Designing an antibody against HNT1

The target is HNT1 from Hepatospora eriocheir: MKQSCIFCDILKDNKNIIYQTDKVFVLFDRYPRSNSHFLIIPKEHSPHLTIVKDNDLSETILLAKRIAQFLGMNSYNICQNNVFGQIINHFHLHLIEANESGNVLSEEKDLDQNEYEKIVKEKTLLFRDLY

The starting antibody, with heavy and light chains each numbered sequentially: VH: EVQLVQSGAEVKKPGASVKVSCKASGYTLRNDKMYWVRQAPGQGLEWIGEIYVYFFFTNFNEKFKSRATLTVDTSTSTAYLELSSLRSEDTAVYYCARSDDEDYWGQGTLVTVSS VL: DIQMTQSPSSLSASVGDRVTITCKASQNISKYLAWFQQKPGKAPKGLIRSADKLESGVPSRFSGSGSGTDFTLTISSLQPEDFATYYCQQKYDEVTTFGQGTKVEIK

In silico complex, binder last:
Amino acid sequence: MKQSCIFCDILKDNKNIIYQTDKVFVLFDRYPRSNSHFLIIPKEHSPHLTIVKDNDLSETILLAKRIAQFLGMNSYNICQNNVFGQIINHFHLHLIEANESGNVLSEEKDLDQNEYEKIVKEKTLLFRDLY
Amino acid sequence: EVQLVQSGAEVKKPGASVKVSCKASGYTLRNDKMYWVRQAPGQGLEWIGEIYVYFFFTNFNEKFKSRATLTVDTSTSTAYLELSSLRSEDTAVYYCARSDDEDYWGQGTLVTVSS
Amino acid sequence: DIQMTQSPSSLSASVGDRVTITCKASQNISKYLAWFQQKPGKAPKGLIRSADKLESGVPSRFSGSGSGTDFTLTISSLQPEDFATYYCQQKYDEVTTFGQGTKVEIK
């Protein structure tokens, strides 16, 4: 049964996913707050933290950890919103590196389609070596 | 107040392209899903496709997939439908519609394709 | 694609009549169905979302019901401004489709 959810639709179409496992996938945020602003998303649709299956939650946070290690992040935040501040009602972690391009408190950059697709290609190639 | 204001009527020759604009106001376009519908004279509504603005994600009616392009310029809050390789059968009123909590429709844009 | 079939294609009715329009989906669409009203020369106007939820500003004489494959729009007491064409639309699939329309005319 299909329910309208942009993350579920992206997963089905398999476009612009920079990395994925059996249970989790990674997107670059369209409105990034730094040049390293990733969304780490369980494939199974659950709206909020308290509903996410334990195994999905574990794999999601562990993948965020691996990405931070892989990219050598020294300063970063992990953010997760439930209802308040949650734009897309599908559980996801924000991983936001703080560097010269921005941080979690920075204004969002409104990427156009060409800029976004270029970044997605770049990150996809980079993440081929994640493990 | 939410409003969708479309560009004016167009007359095109077969084989040309048309680009219809839809300017949104009264809300932030960011998380919106916008879709396009056309209506040929005396006919029903035909869905063309949709765009999820946040990720530029598009879905199309297969009939239009090879000829239609949907884009958004978020700096101007304007969505665009471009339809190429026009035929006389493409003569219709083209509507943009917002697909968030409630449906809002543009006023329509008449596109006439004639030789 | 999910086909949406409306019945009847047209009907004639008098002011005050109860009008029923049906919409049948070619597969289960849960409650992801909308109803629209269109008057000549005007854009469609949303009436019902999620099969049975009235849009803002729509008179209470309009109601929707159904789930799965069979859906109904009811106008409890037809008013002069209700003579129009009505469309259903499934919003279940990523490729959405409309019914062919039902024209409600003055008897």

Nothing here was measured; every structure and outcome is a computed prediction.

Should we worry about light D93N, given that light Asp93 forms a salt bridge with the target's Lys2? Yes, binding is predicted to worsen, and the starting design remains our reference. The variant cannot be placed reliably on the target. Asparagine keeps the shape but drops the charge, so the charge probably matters.

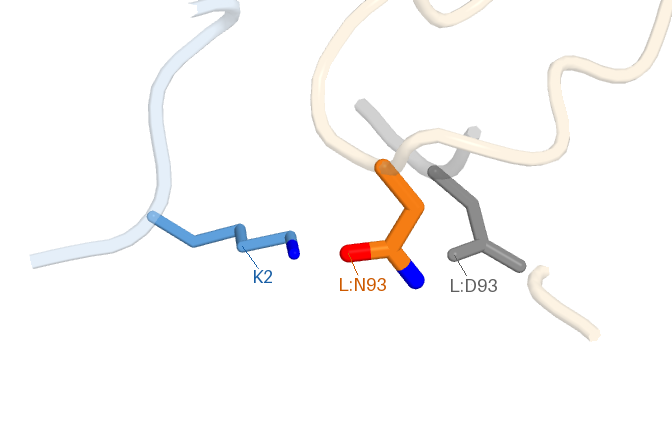
Light D93N near target Lys2, with the old side chain gray, the new one orange and target residues blue. Here and below, any dashes link polar atoms that lie close in one sampled model; a bond that most other predictions lack is treated as absent in the text.

Heavy Tyr52 hydrogen-bonds to target Ser4 and Asp9 and rests against Ile6. Does Y52L bind more tightly than the reference? No, predicted binding is weaker, and the binding geometry becomes uncertain. Leucine is hydrophobic but has neither the ring nor the hydroxyl, and either loss could be responsible.

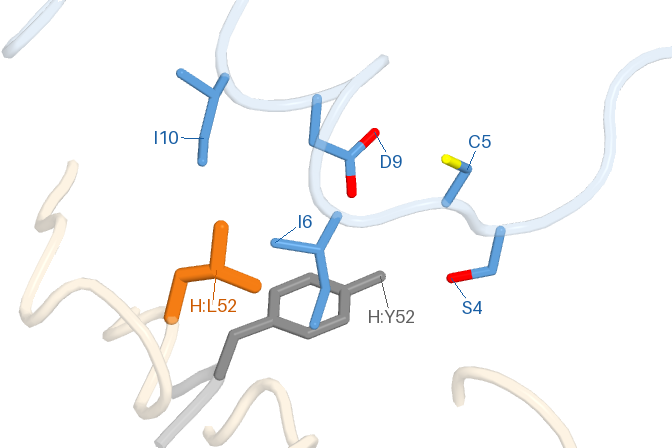
Heavy Y52L with target Ser4, Ile6 and Asp9.

Does heavy Y52R, replacing that same tyrosine, damage binding? It does in the prediction, again leaving no dependable arrangement. Arginine could in principle pair with target Asp9, but a flexible, charged chain seems a poor substitute for a ring against Ile6.

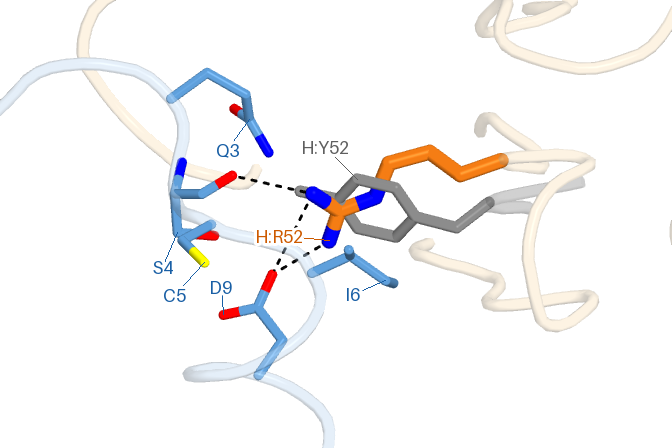
Heavy Y52R with target Ser4, Ile6 and Asp9.

Heavy Tyr54 lies along target Asp29, Arg30 and Tyr31, hydrogen-bonding to Asp29 and, through the backbone, to Arg30. Does Y54K leave binding intact? No, it is expected to impair it. The new contacts are unclear, but lysine probably cannot cover this loop as a broad ring does.

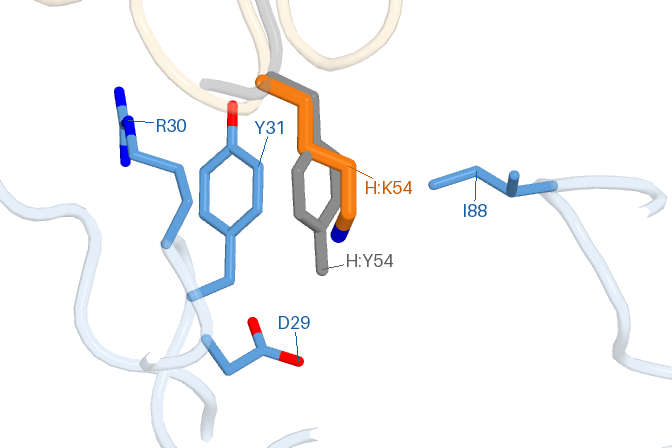
Heavy Y54K with target Asp29, Arg30 and Tyr31.

Is there cause for concern in heavy F56Y, where the phenylalanine nestles against target Arg30, Asp112, Gln113 and Tyr116? Yes, modelled binding worsens, and the antibody has no clear placement. Only a hydroxyl is added, so perhaps the site lacks room or a partner for it.

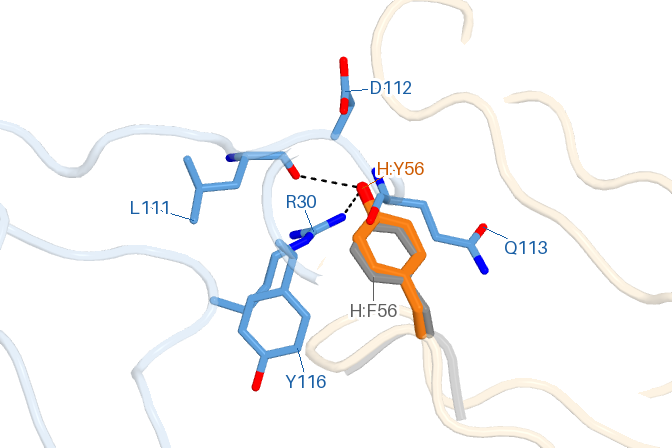
Heavy F56Y with target Arg30, Asp112, Gln113 and Tyr116.

Heavy Lys33 only grazes target Ser4. Does K33Y tighten binding? Yes, the predicted gain is large, and this variant becomes the reference. Heavy Tyr33 packs against target Lys2, as does heavy Glu50, which also gains a salt bridge to it. Heavy Thr74 adds a hydrogen bond to target Arg30. Some contacts go: heavy Tyr52 with target Asp9, heavy Phe55 with target Arg30, and light Tyr92 with target Lys2. Plausibly, replacing a positive charge with a ring lets the target's lysine settle beside the glutamate.

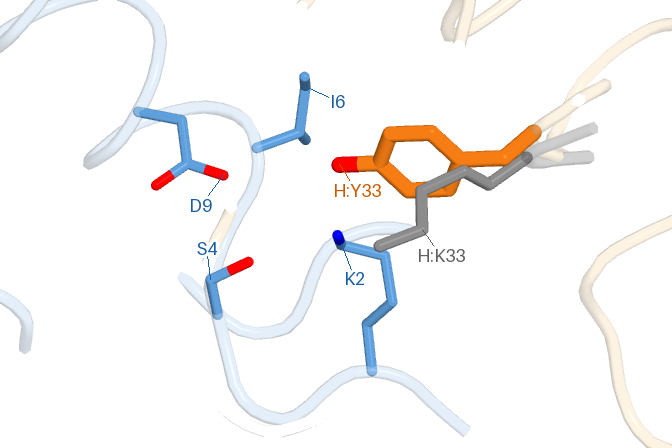
Heavy K33Y with target Lys2, Ser4 and Asp9.

Heavy Tyr52 now simply packs against target Ile6. Does Y52D harm binding? It does; predicted binding suffers badly, with no trustworthy fit. A short, charged side chain is presumably a poor neighbour for isoleucine.

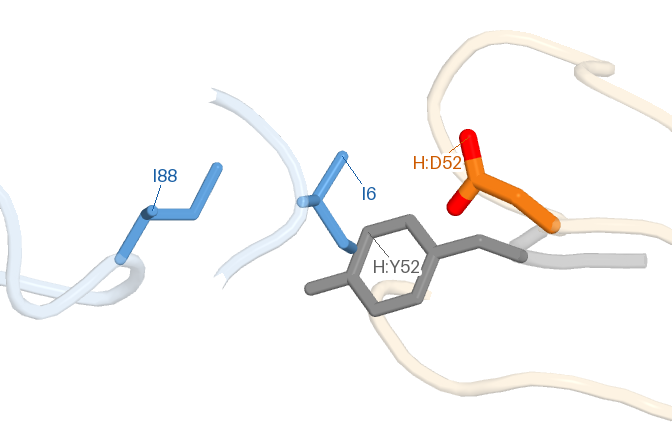
Heavy Y52D with target Ile6 and Ile88.

Does heavy Y52V, which offers target Ile6 a hydrophobic partner in place of the tyrosine, preserve binding? No, computed binding falls sharply and the placement is again unresolved. Taken with leucine, this suggests that the position needs the ring's size and shape as well as a nonpolar surface.

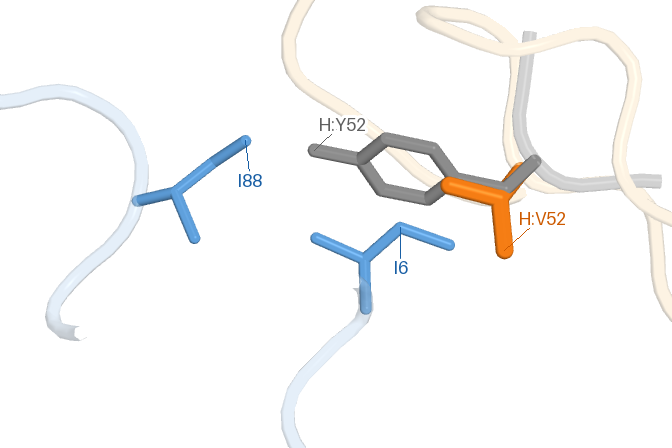
Heavy Y52V with target Ile6 and Ile88.

Heavy Ser99 just brushes target Lys2. Might S99Y wreck binding? No, it seems to leave predicted binding about the same, and we keep the serine. The tyrosine finds no lasting contact with the target, while heavy Glu50 stops packing against Lys2. Extra bulk apparently buys nothing without a partner.

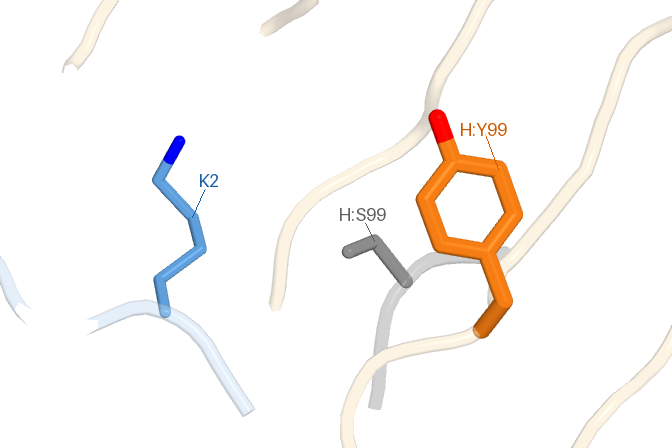
Heavy S99Y near target Lys2.

Heavy Arg30 leans on target Tyr31 and forms a salt bridge with Glu108, while light Tyr32 lies against target Lys2 and Gln3. Do heavy R30E and light Y32Q together strengthen binding? No, it is predicted to be far weaker. Heavy Glu30 still packs on target Tyr31 and hydrogen-bonds to it, but the salt bridge is gone. Light Gln32 hardly reaches target Gln3, which also loses contact with light Lys91 and Tyr92. Charge reversal and loss of the ring could each contribute; we cannot separate them.

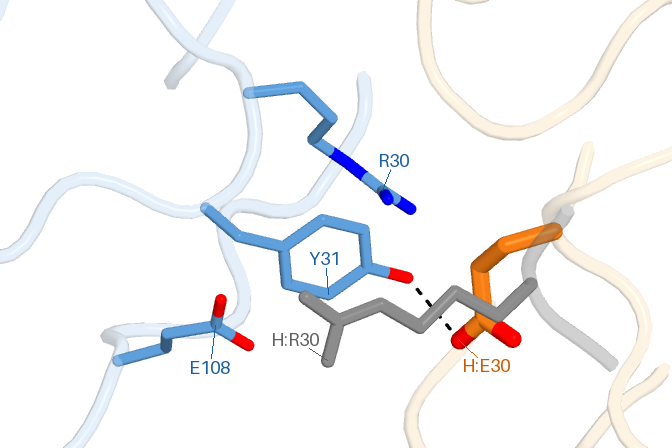
Heavy R30E with target Tyr31 and Glu108.

Does pairing heavy Y54K with light Y32Q, replacing the rings on target Asp29 to Tyr31 and on Lys2 and Gln3, damage binding? It does, severely, in the model. Heavy Lys54 makes a salt bridge with target Asp29, and light Gln32 hydrogen-bonds to the backbone of target Lys2. Yet heavy Tyr33 and Glu50 both lose their hold on Lys2. The new polar links evidently fail to compensate, although the blame cannot be divided between the swaps.

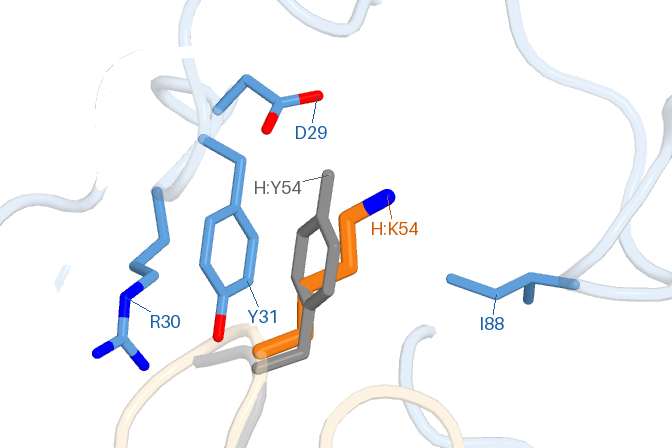
Heavy Y54K with target Asp29, Arg30 and Tyr31.

Light Lys91 makes a backbone-to-backbone hydrogen bond with target Gln3. Does K91L leave binding intact? Yes, and it is predicted to improve it, so the swap joins heavy K33Y in the reference. Leucine keeps the backbone bond and adds packing against target Lys2. As at heavy position 33, an uncharged side chain probably suits that lysine better than another positive charge.

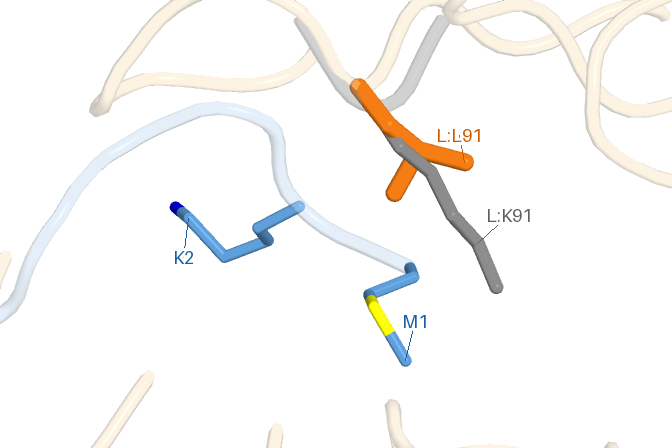
Light K91L with target Met1 and Lys2.

Should heavy Y52V worry us in this new reference, where the tyrosine still rests on target Ile6? Yes, expected binding is much worse, without a convincing orientation. The change around target Lys2 does not appear to relieve the need for this ring.

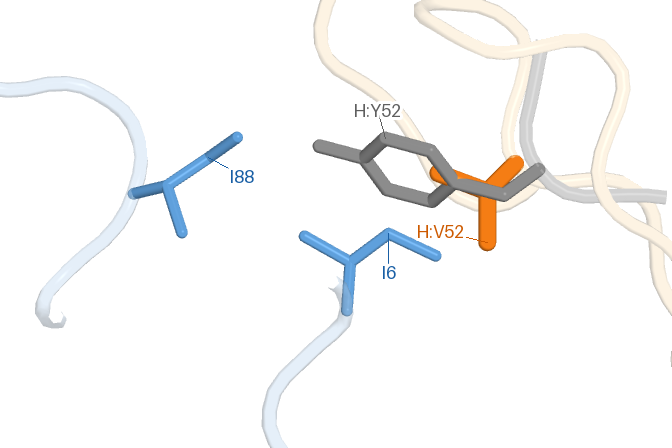
Heavy Y52V with target Ile6 and Ile88.

Heavy Phe55 sits among target Phe7, Ile10, Leu27 and Leu39, and light Leu91 touches target Lys2 and Gln3. Do heavy F55L and light L91E give a tighter complex? No, the prediction is far weaker binding. Heavy Leu55 keeps target Phe7 and Ile10 but no longer reaches Leu27 or Leu39. Light Glu91 keeps the backbone bond but turns to target Met1, forming no salt bridge with Lys2. An underfilled hydrophobic patch and lost packing on Lys2 are both plausible causes.

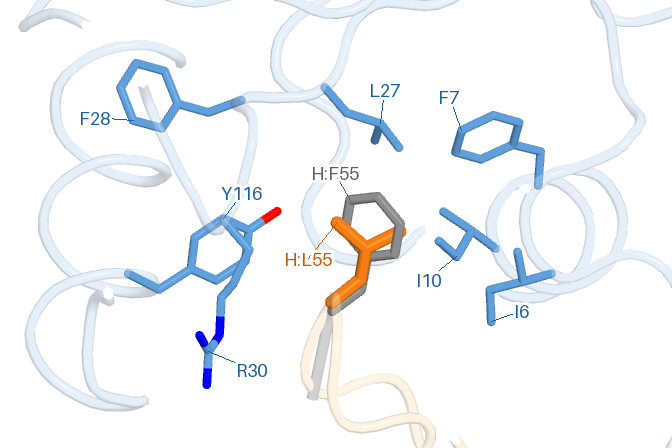
Heavy F55L with target Phe7, Ile10 and Leu27.

Heavy Phe57 covers target Ile6, Asp9, Ile10 and Asp13. Light Glu94 has a backbone hydrogen bond with target Lys2 and a salt bridge with Lys12, but presses against the like-charged Asp9. Do heavy F57H and light E94R hurt binding? They don't; predicted binding improves, and both enter the reference. Heavy His57 retains the packing and adds a hydrogen bond to target Asp13. Light Arg94 forms salt bridges with target Asp9 and Asp13, though it loses the Lys2 bond and sits near the like-charged Lys12. Both seem suited to this helix's acidic face, but neither can be credited alone.

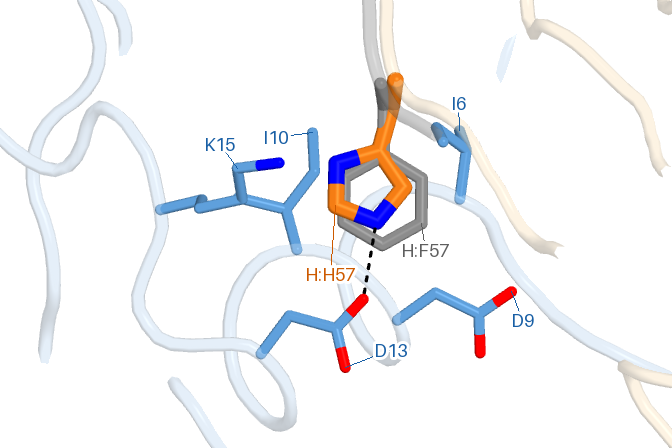
Heavy F57H with target Ile6, Asp9, Ile10 and Asp13.

The best design carries heavy K33Y and F57H with light K91L and E94R, and is predicted to bind far better than the start, with a confidently modelled interface: VH: EVQLVQSGAEVKKPGASVKVSCKASGYTLRNDYMYWVRQAPGQGLEWIGEIYVYFFHTNFNEKFKSRATLTVDTSTSTAYLELSSLRSEDTAVYYCARSDDEDYWGQGTLVTVSS VL: DIQMTQSPSSLSASVGDRVTITCKASQNISKYLAWFQQKPGKAPKGLIRSADKLESGVPSRFSGSGSGTDFTLTISSLQPEDFATYYCQQLYDRVTTFGQGTKVEIK

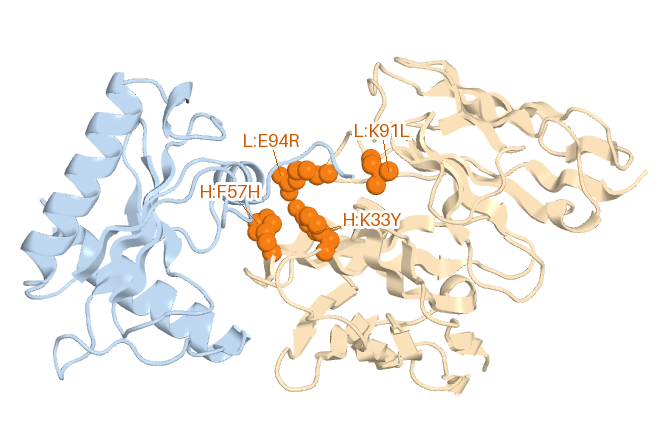
The final complex, with the target pale blue, the antibody pale orange and the changed side chains as orange spheres.

So what does this target want? The predictions favor a run of rings on the heavy chain: Tyr52 against target Ile6, Tyr54 along target Asp29 to Tyr31, and Phe56 by target Tyr116. Heavy Phe55 in the hydrophobic patch, heavy Arg30 by target Glu108 and light Tyr32 by target Gln3 also look worth keeping, though they were changed only in pairs.

Around target Lys2, the predictions favor uncharged packing from heavy Tyr33 and light Leu91, with a salt bridge from heavy Glu50. At target Asp9 and Asp13, they favor heavy His57 and light Arg94 together. They argue against crowding Lys2 with positive charge, neutralizing light Asp93, adding a hydroxyl to heavy Phe56, or trading the tyrosines at heavy 52 and 54 for nonaromatic side chains.